Mutating an antibody Fv against a Bacillaceae acylphosphatase

The target is an acylphosphatase from Bacillaceae, a small enzyme that hydrolyses acyl phosphates. The antibody's site spans a surface loop, the strand that follows it and neighbouring helices.

Target sequence: MKSIHAIVFGVVQGVGFRNFVQKTAEKNHLYGWVRNRKDGTVEIAAEGEKTSIEQFVQTVKTGSAFSHVERVEIEDDADIQHDRQFSIRG

Starting Fv: VH: QVQLVQSGAEVKKPGSSVKVSCKASGYTITDHAMEWVRQAPGQGLEWMGIIDVFIDARDYNQRFKGRVTITADESTSTAYMELSSLRSEDTAVYYCARLASPRTKPLDLWGQGTLVTVSS VL: DIVMTQTPLSLSVTPGQPASISCRSSQSLDLRDGYILVHWYLQKPGQSPQLLIYEASNRASGVPDRFSGSGSGTDFTLKISRVEAEDVGVYYCMQSLLSPYTFGQGTKLEIK

Modelled complex:
Amino acid sequence: MKSIHAIVFGVVQGVGFRNFVQKTAEKNHLYGWVRNRKDGTVEIAAEGEKTSIEQFVQTVKTGSAFSHVERVEIEDDADIQHDRQFSIRG
Amino acid sequence: QVQLVQSGAEVKKPGSSVKVSCKASGYTITDHAMEWVRQAPGQGLEWMGIIDVFIDARDYNQRFKGRVTITADESTSTAYMELSSLRSEDTAVYYCARLASPRTKPLDLWGQGTLVTVSS
Amino acid sequence: DIVMTQTPLSLSVTPGQPASISCRSSQSLDLRDGYILVHWYLQKPGQSPQLLIYEASNRASGVPDRFSGSGSGTDFTLKISRVEAEDVGVYYCMQSLLSPYTFGQGTKLEIK
């Protein structure tokens, strides 16, 4: 079981990126959440099996067709709260 | 074999609609966004819009606002572009094209094109 | 909308000679991470467009090394070091940074 907290920089708000993150997390059987931040970044908290987290991170770094991911800052061993789902929180 | 095969040429009257199909084979349609581009006779290429089947999201060139609808049917691996309220200036070859990578965004695979002729 | 302007619009080249096509954007296409979302396509007579160069300078699979691309900001160039008969067609630059994505007007390459 691994958990991460990530901040995603780039053209990532207003382009369907949170939906992309949620669907990617669900495909990888992860729990957590994603939200837009006021500074234009996207914040992610995710928990799951180690290889699933690694696959998720690589997919997020690639981005979606409407987005452009410039940088992802990741902190391991995050303390995250979830309702056994992956939700969009704003 | 990876390919995009489009529906056949159409002749339409002004004011009607046309729906062009684009069948993808050799890859999973949810792994690549699909774009639509048209080319009037003797003219250049004009981007019409994009669909990302994985997130069920669309974006359109606003000069077509209200007239273009892009859809997809994952079960048949087919994308569609419908253009309504046709005018003579909509006479063009319509292409579907696959987005190679969401990060780099080139169109690496193109359909054969569909000629739509609008005449009275 | 970002306007992509190609020059020249038509080019007649003796086989074996070089060719150069310019594409200029109406605004800078620079990104902070160095990505350049400008691509080049060739449409041979009677065919669909095909990808030649992506991200300004990378050759697509199967594209001969006589094709090269360069540029940044507002100025992009496609070069053919030695033109061959199979290079005949219309060349288009495209930006995929900001919707609506836009193409240049096209440059028709002919053999004289």

All structures and outcomes here come from computer prediction, and none has been measured in an experiment. Residues are numbered sequentially along each chain, not by an antibody scheme.

At the start, heavy-chain Ile50, Asp52 and Ala57 of CDR-H2 gather around Phe66 in the target's loop, while heavy-chain Ile55 rests on target Phe20 in a helix. CDR-H3 hydrogen-bonds to the target backbone, and CDR-L1 meets target His68 and Glu70 on the strand. Each mutant is built on the best design so far and compared with it.

1. With light-chain L37F in CDR-L1, predicted affinity rises. The aromatic ring only grazes target His68, as the leucine did. Elsewhere, heavy-chain Lys105 gains packing against target Ala65 and loses its hydrogen bond to the target Ser67 backbone. Heavy-chain Leu99 eases off target Ala65, and light-chain Asp33 stops packing against target His68. These mixed shifts do not clearly explain the gain. The mutation is carried forward.

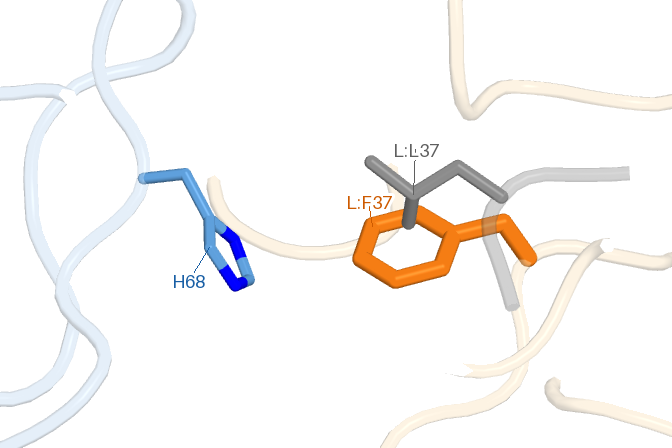
Light-chain L37F beside target His68, with the old side chain gray, the new one orange and the target blue. Dashes in these pictures mark polar contacts in a single prediction; the text counts only contacts that most of the models share.

2. Heavy-chain D52Y and A57M, both in CDR-H2, are together predicted to be very damaging. The original small side chains lie against target Phe66, whereas the mutant cannot be placed reliably on the target. The added bulk may crowd that ring, though neither mutation can be blamed alone.

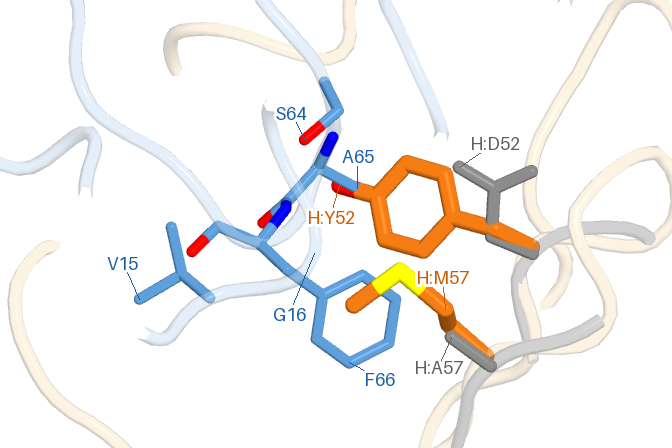
Heavy-chain D52Y and A57M laid onto the earlier pose, near target Val15, Ala65 and Phe66.

3. The mutant with heavy-chain F54L in CDR-H2 and P102G in CDR-H3 is predicted to bind far worse. Heavy-chain Phe54 covers target Phe20, Lys23 and Thr24 on the helix, and heavy-chain Pro102 lies along target Thr62 to Ala65. No dependable pose emerges once they are replaced. Leucine offers less flat surface, and glycine gives up proline's ring and rigidity, so either could be responsible.

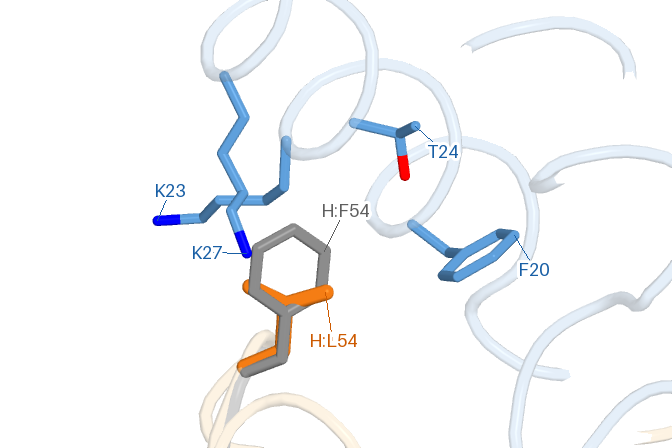
Heavy-chain F54L with target Phe20, Lys23, Thr24 and Lys27.

4. Heavy-chain I55K in CDR-H2 makes predicted affinity fall sharply. Isoleucine sits against target Asn19 and Phe20, but the lysine mutant's placement is uncertain. A charged amine probably suits this aromatic patch poorly, especially with target Lys23 nearby.

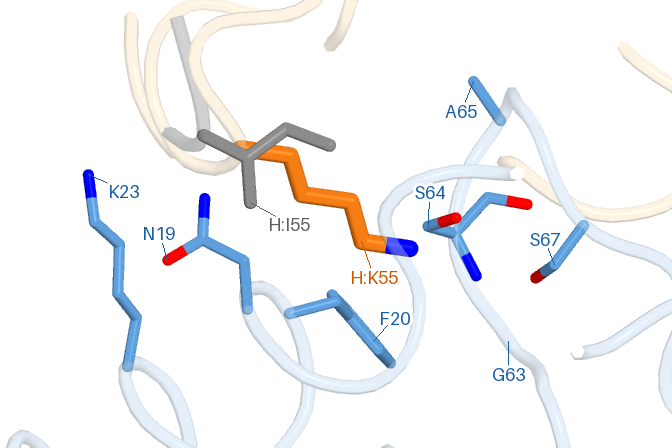
Heavy-chain I55K superimposed on the earlier pose, near target Asn19, Phe20 and Lys23.

5. Heavy-chain F54S is predicted to destabilize the complex greatly. Phenylalanine packs along the target helix and hydrogen-bonds to target Lys23 through its own backbone; the mutant has no trustworthy pose. Serine could in principle keep a backbone bond, so the missing hydrophobic ring is the likelier cause, consistent with the earlier mutant containing leucine here.

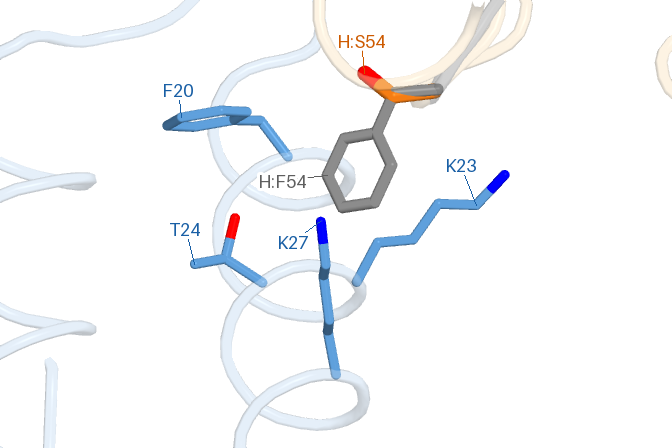
Heavy-chain F54S laid onto the earlier pose, with target Phe20, Lys23, Thr24 and Lys27.

6. Predicted affinity decreases with heavy-chain L99V and R103H in CDR-H3. Leucine's faint touch on target Ala65 gives way to no consistent contact for valine. Arginine hydrogen-bonds to the backbone of target Lys61 and Val69, while the shorter histidine merely brushes target Thr62 and His68. Losing those bonds is a plausible cause, although the two mutations are not separated.

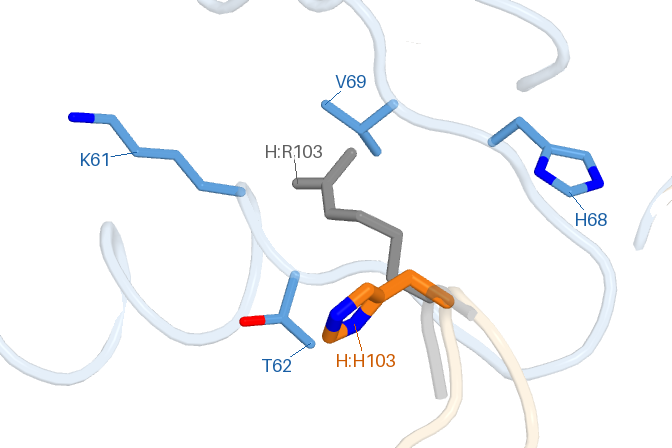
Heavy-chain R103H with target Lys61, Thr62, His68 and Val69.

7. Heavy-chain D52E is predicted to be advantageous. Aspartate packs only against target Phe66. Glutamate keeps that contact, reaches target Ser64 and Ala65, and hydrogen-bonds to the Ala65 backbone. An extra methylene apparently brings the same acidic group within range of the loop. This mutation joins light-chain L37F in the best design so far.

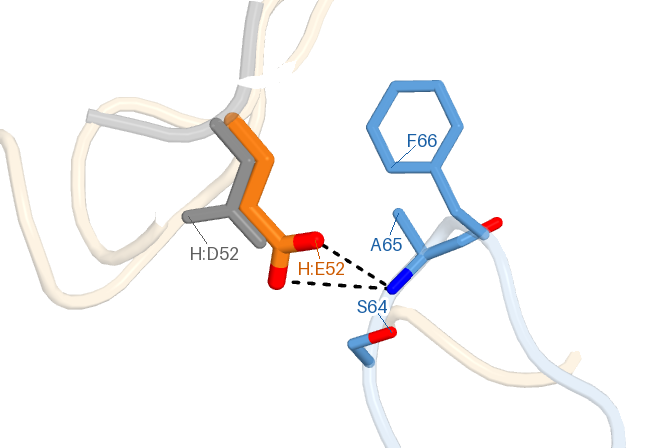
Heavy-chain D52E with target Ser64, Ala65 and Phe66.

8. With heavy-chain I55W, predicted affinity falls steeply. Isoleucine rests on target Phe20, and the tryptophan mutant finds no convincing position on the target. Hydrophobic character alone seems insufficient here, perhaps because the indole is too large for the space beside the helix.

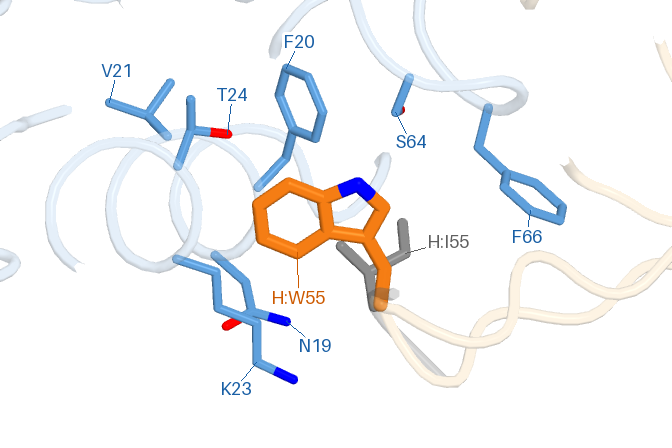
Heavy-chain I55W overlaid on the earlier pose, near target Asn19, Phe20 and Lys23.

9. Combining heavy-chain I50Y and I55W in CDR-H2 is predicted to be severely damaging. The isoleucines contact target Phe66 and Phe20 respectively, but the mutant's pose is too uncertain to assign contacts. Since I55W alone causes a large drop, this says little about the tyrosine.

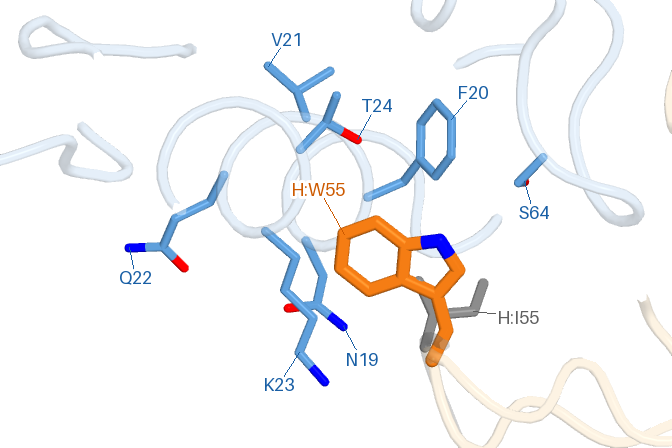
Heavy-chain I55W from the double mutant, laid onto the earlier pose near target Asn19 through Thr24.

10. The mutant carrying heavy-chain I55L and R103S is predicted to bind worse. Leucine preserves the packing against target Phe20. Serine loses arginine's hydrogen bond to the target Lys61 backbone and only skims target Thr62 and His68, while heavy-chain Pro102 gains contact with target Gly63. The lost bond is the more visible explanation, but a cost from leucine cannot be excluded.

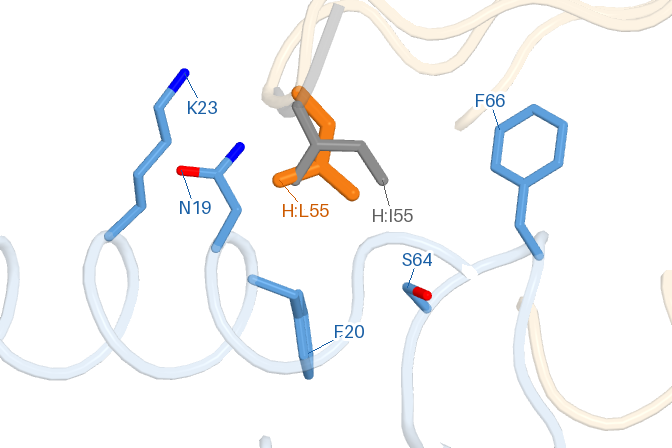
Heavy-chain I55L with target Asn19, Phe20 and Lys23.

11. Heavy-chain I50L brings a large decrease in predicted affinity. Both isomers lie against target Phe66, so the contacts do not explain the result. The fit may depend on exactly where the side chain branches, which would make even this conservative exchange costly.

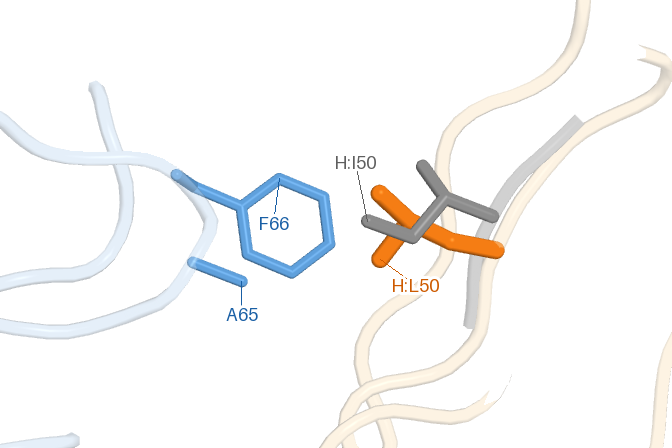
Heavy-chain I50L beside target Ala65 and Phe66.

12. Heavy-chain E52L is predicted to destabilize the complex strongly. Leucine still meets target Ala65 and Phe66, but it loses target Ser64 and the hydrogen bond to the Ala65 backbone. Together with the gain from D52E, this suggests that the position needs a well-placed hydrogen-bond acceptor as well as packing.

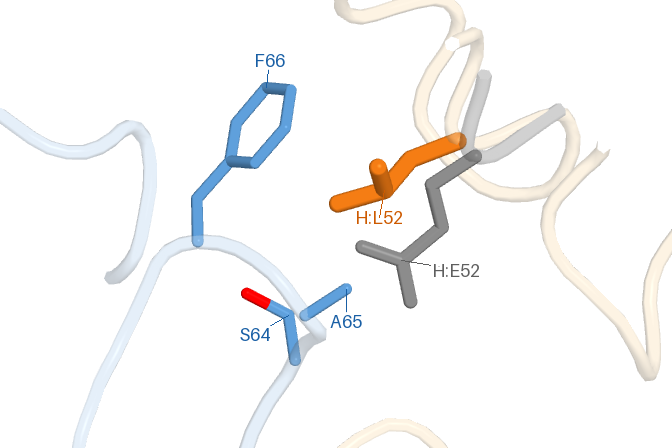
Heavy-chain E52L with target Ser64, Ala65 and Phe66.

13. With heavy-chain R58N in CDR-H2 and R103Q in CDR-H3, the Fv is predicted to bind much worse. Heavy-chain position 58 hardly reaches target Phe66 with either side chain. Glutamine trades arginine's bond to the target Lys61 backbone for packing against target His68 and a hydrogen bond to it from its own backbone. Light-chain Tyr35 also settles against that histidine, but light-chain Asp33 comes close to target Glu70. Repulsion between these acids and the lost arginine bond may both contribute, though neither mutation is tested alone.

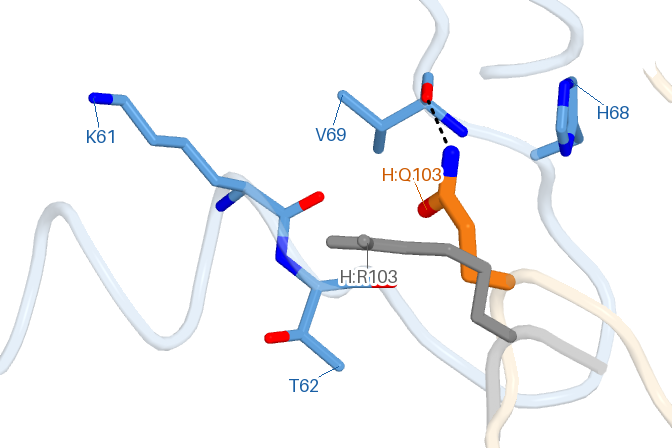
Heavy-chain R103Q with target Lys61, Thr62, His68 and Val69.

14. Heavy-chain A57K in CDR-H2 and light-chain L31R in CDR-L1 make predicted affinity increase greatly. Lysine keeps alanine's contact with target Phe66 and extends to target Val15, plausibly using its long hydrocarbon stem. Light-chain position 31 has no persistent target contact before or after. The added packing is a tempting explanation, but the gain belongs to the pair, and both mutations are kept.

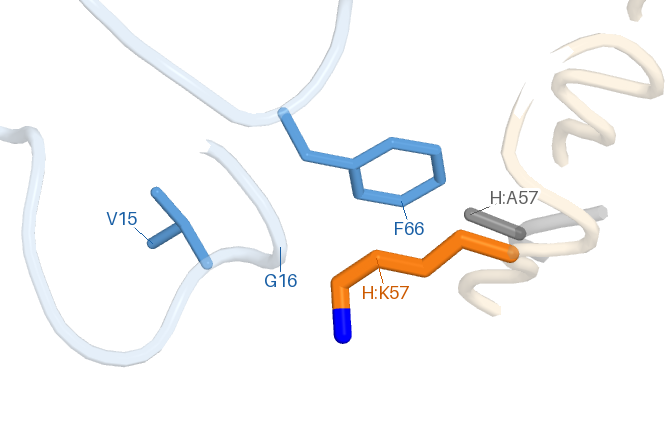
Heavy-chain A57K with target Val15, Gly16 and Phe66.

15. Heavy-chain A33Y in CDR-H1 is predicted to be highly damaging. Alanine just grazes target Ala65, whereas tyrosine presses against it, and heavy-chain Glu52 loses its own packing there. A new hydrogen bond from light-chain Arg31 to target His68 does not compensate. The ring may intrude on space that the glutamate uses better.

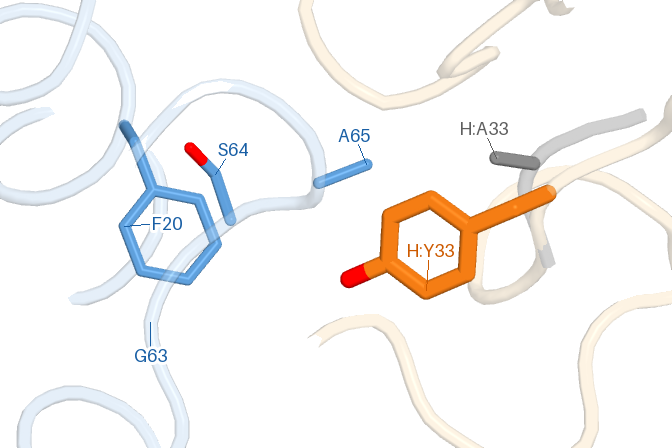
Heavy-chain A33Y with target Phe20, Gly63, Ser64 and Ala65.

The best design overall is mutant 14, which carries heavy-chain D52E and A57K with light-chain L31R and L37F. It is predicted to bind far better than the starting Fv, and its interface is modelled with confidence.

Final Fv: VH: QVQLVQSGAEVKKPGSSVKVSCKASGYTITDHAMEWVRQAPGQGLEWMGIIEVFIDKRDYNQRFKGRVTITADESTSTAYMELSSLRSEDTAVYYCARLASPRTKPLDLWGQGTLVTVSS VL: DIVMTQTPLSLSVTPGQPASISCRSSQSLDRRDGYIFVHWYLQKPGQSPQLLIYEASNRASGVPDRFSGSGSGTDFTLKISRVEAEDVGVYYCMQSLLSPYTFGQGTKLEIK

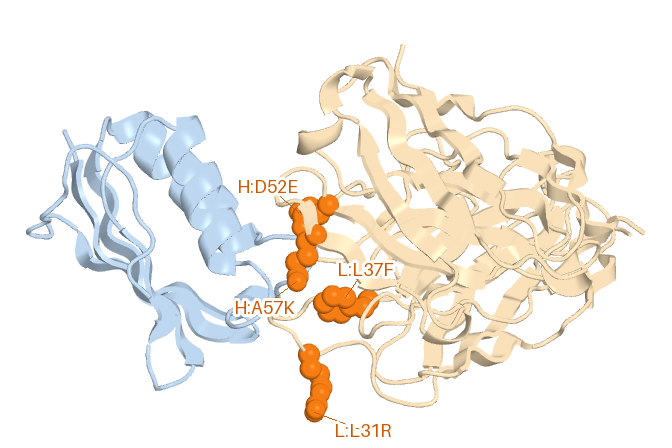
The final complex, with the target pale blue, the Fv pale orange and the side chains that differ from the start as orange spheres.

Against this target, the predictions favor a heavy chain that fits closely around the target's Ser64 to Phe66 loop and the helix bearing Phe20. At the loop, they prefer heavy-chain isoleucine at 50, a glutamate at 52 that reaches the target backbone, and a small residue at 33. At the helix, they prefer an aromatic ring at heavy-chain 54 and a compact aliphatic side chain at 55. Heavy-chain Asp31 adds a salt bridge to target Lys27, and heavy-chain Lys105 bonds to the target Ala65 backbone, though neither is tested by mutation.

Heavy-chain Pro102 and Arg103 appear worth keeping for loop packing and backbone hydrogen bonding, on evidence from double mutants only. Heavy-chain Lys57 and light-chain Arg31 are favored as a pair, and light-chain Phe37 is favored beside target His68. The predictions argue against bulky aromatics at heavy-chain 33 or 55, lysine at 55, leucine at 50 or 52, and shortening the side chains at 54 or 103.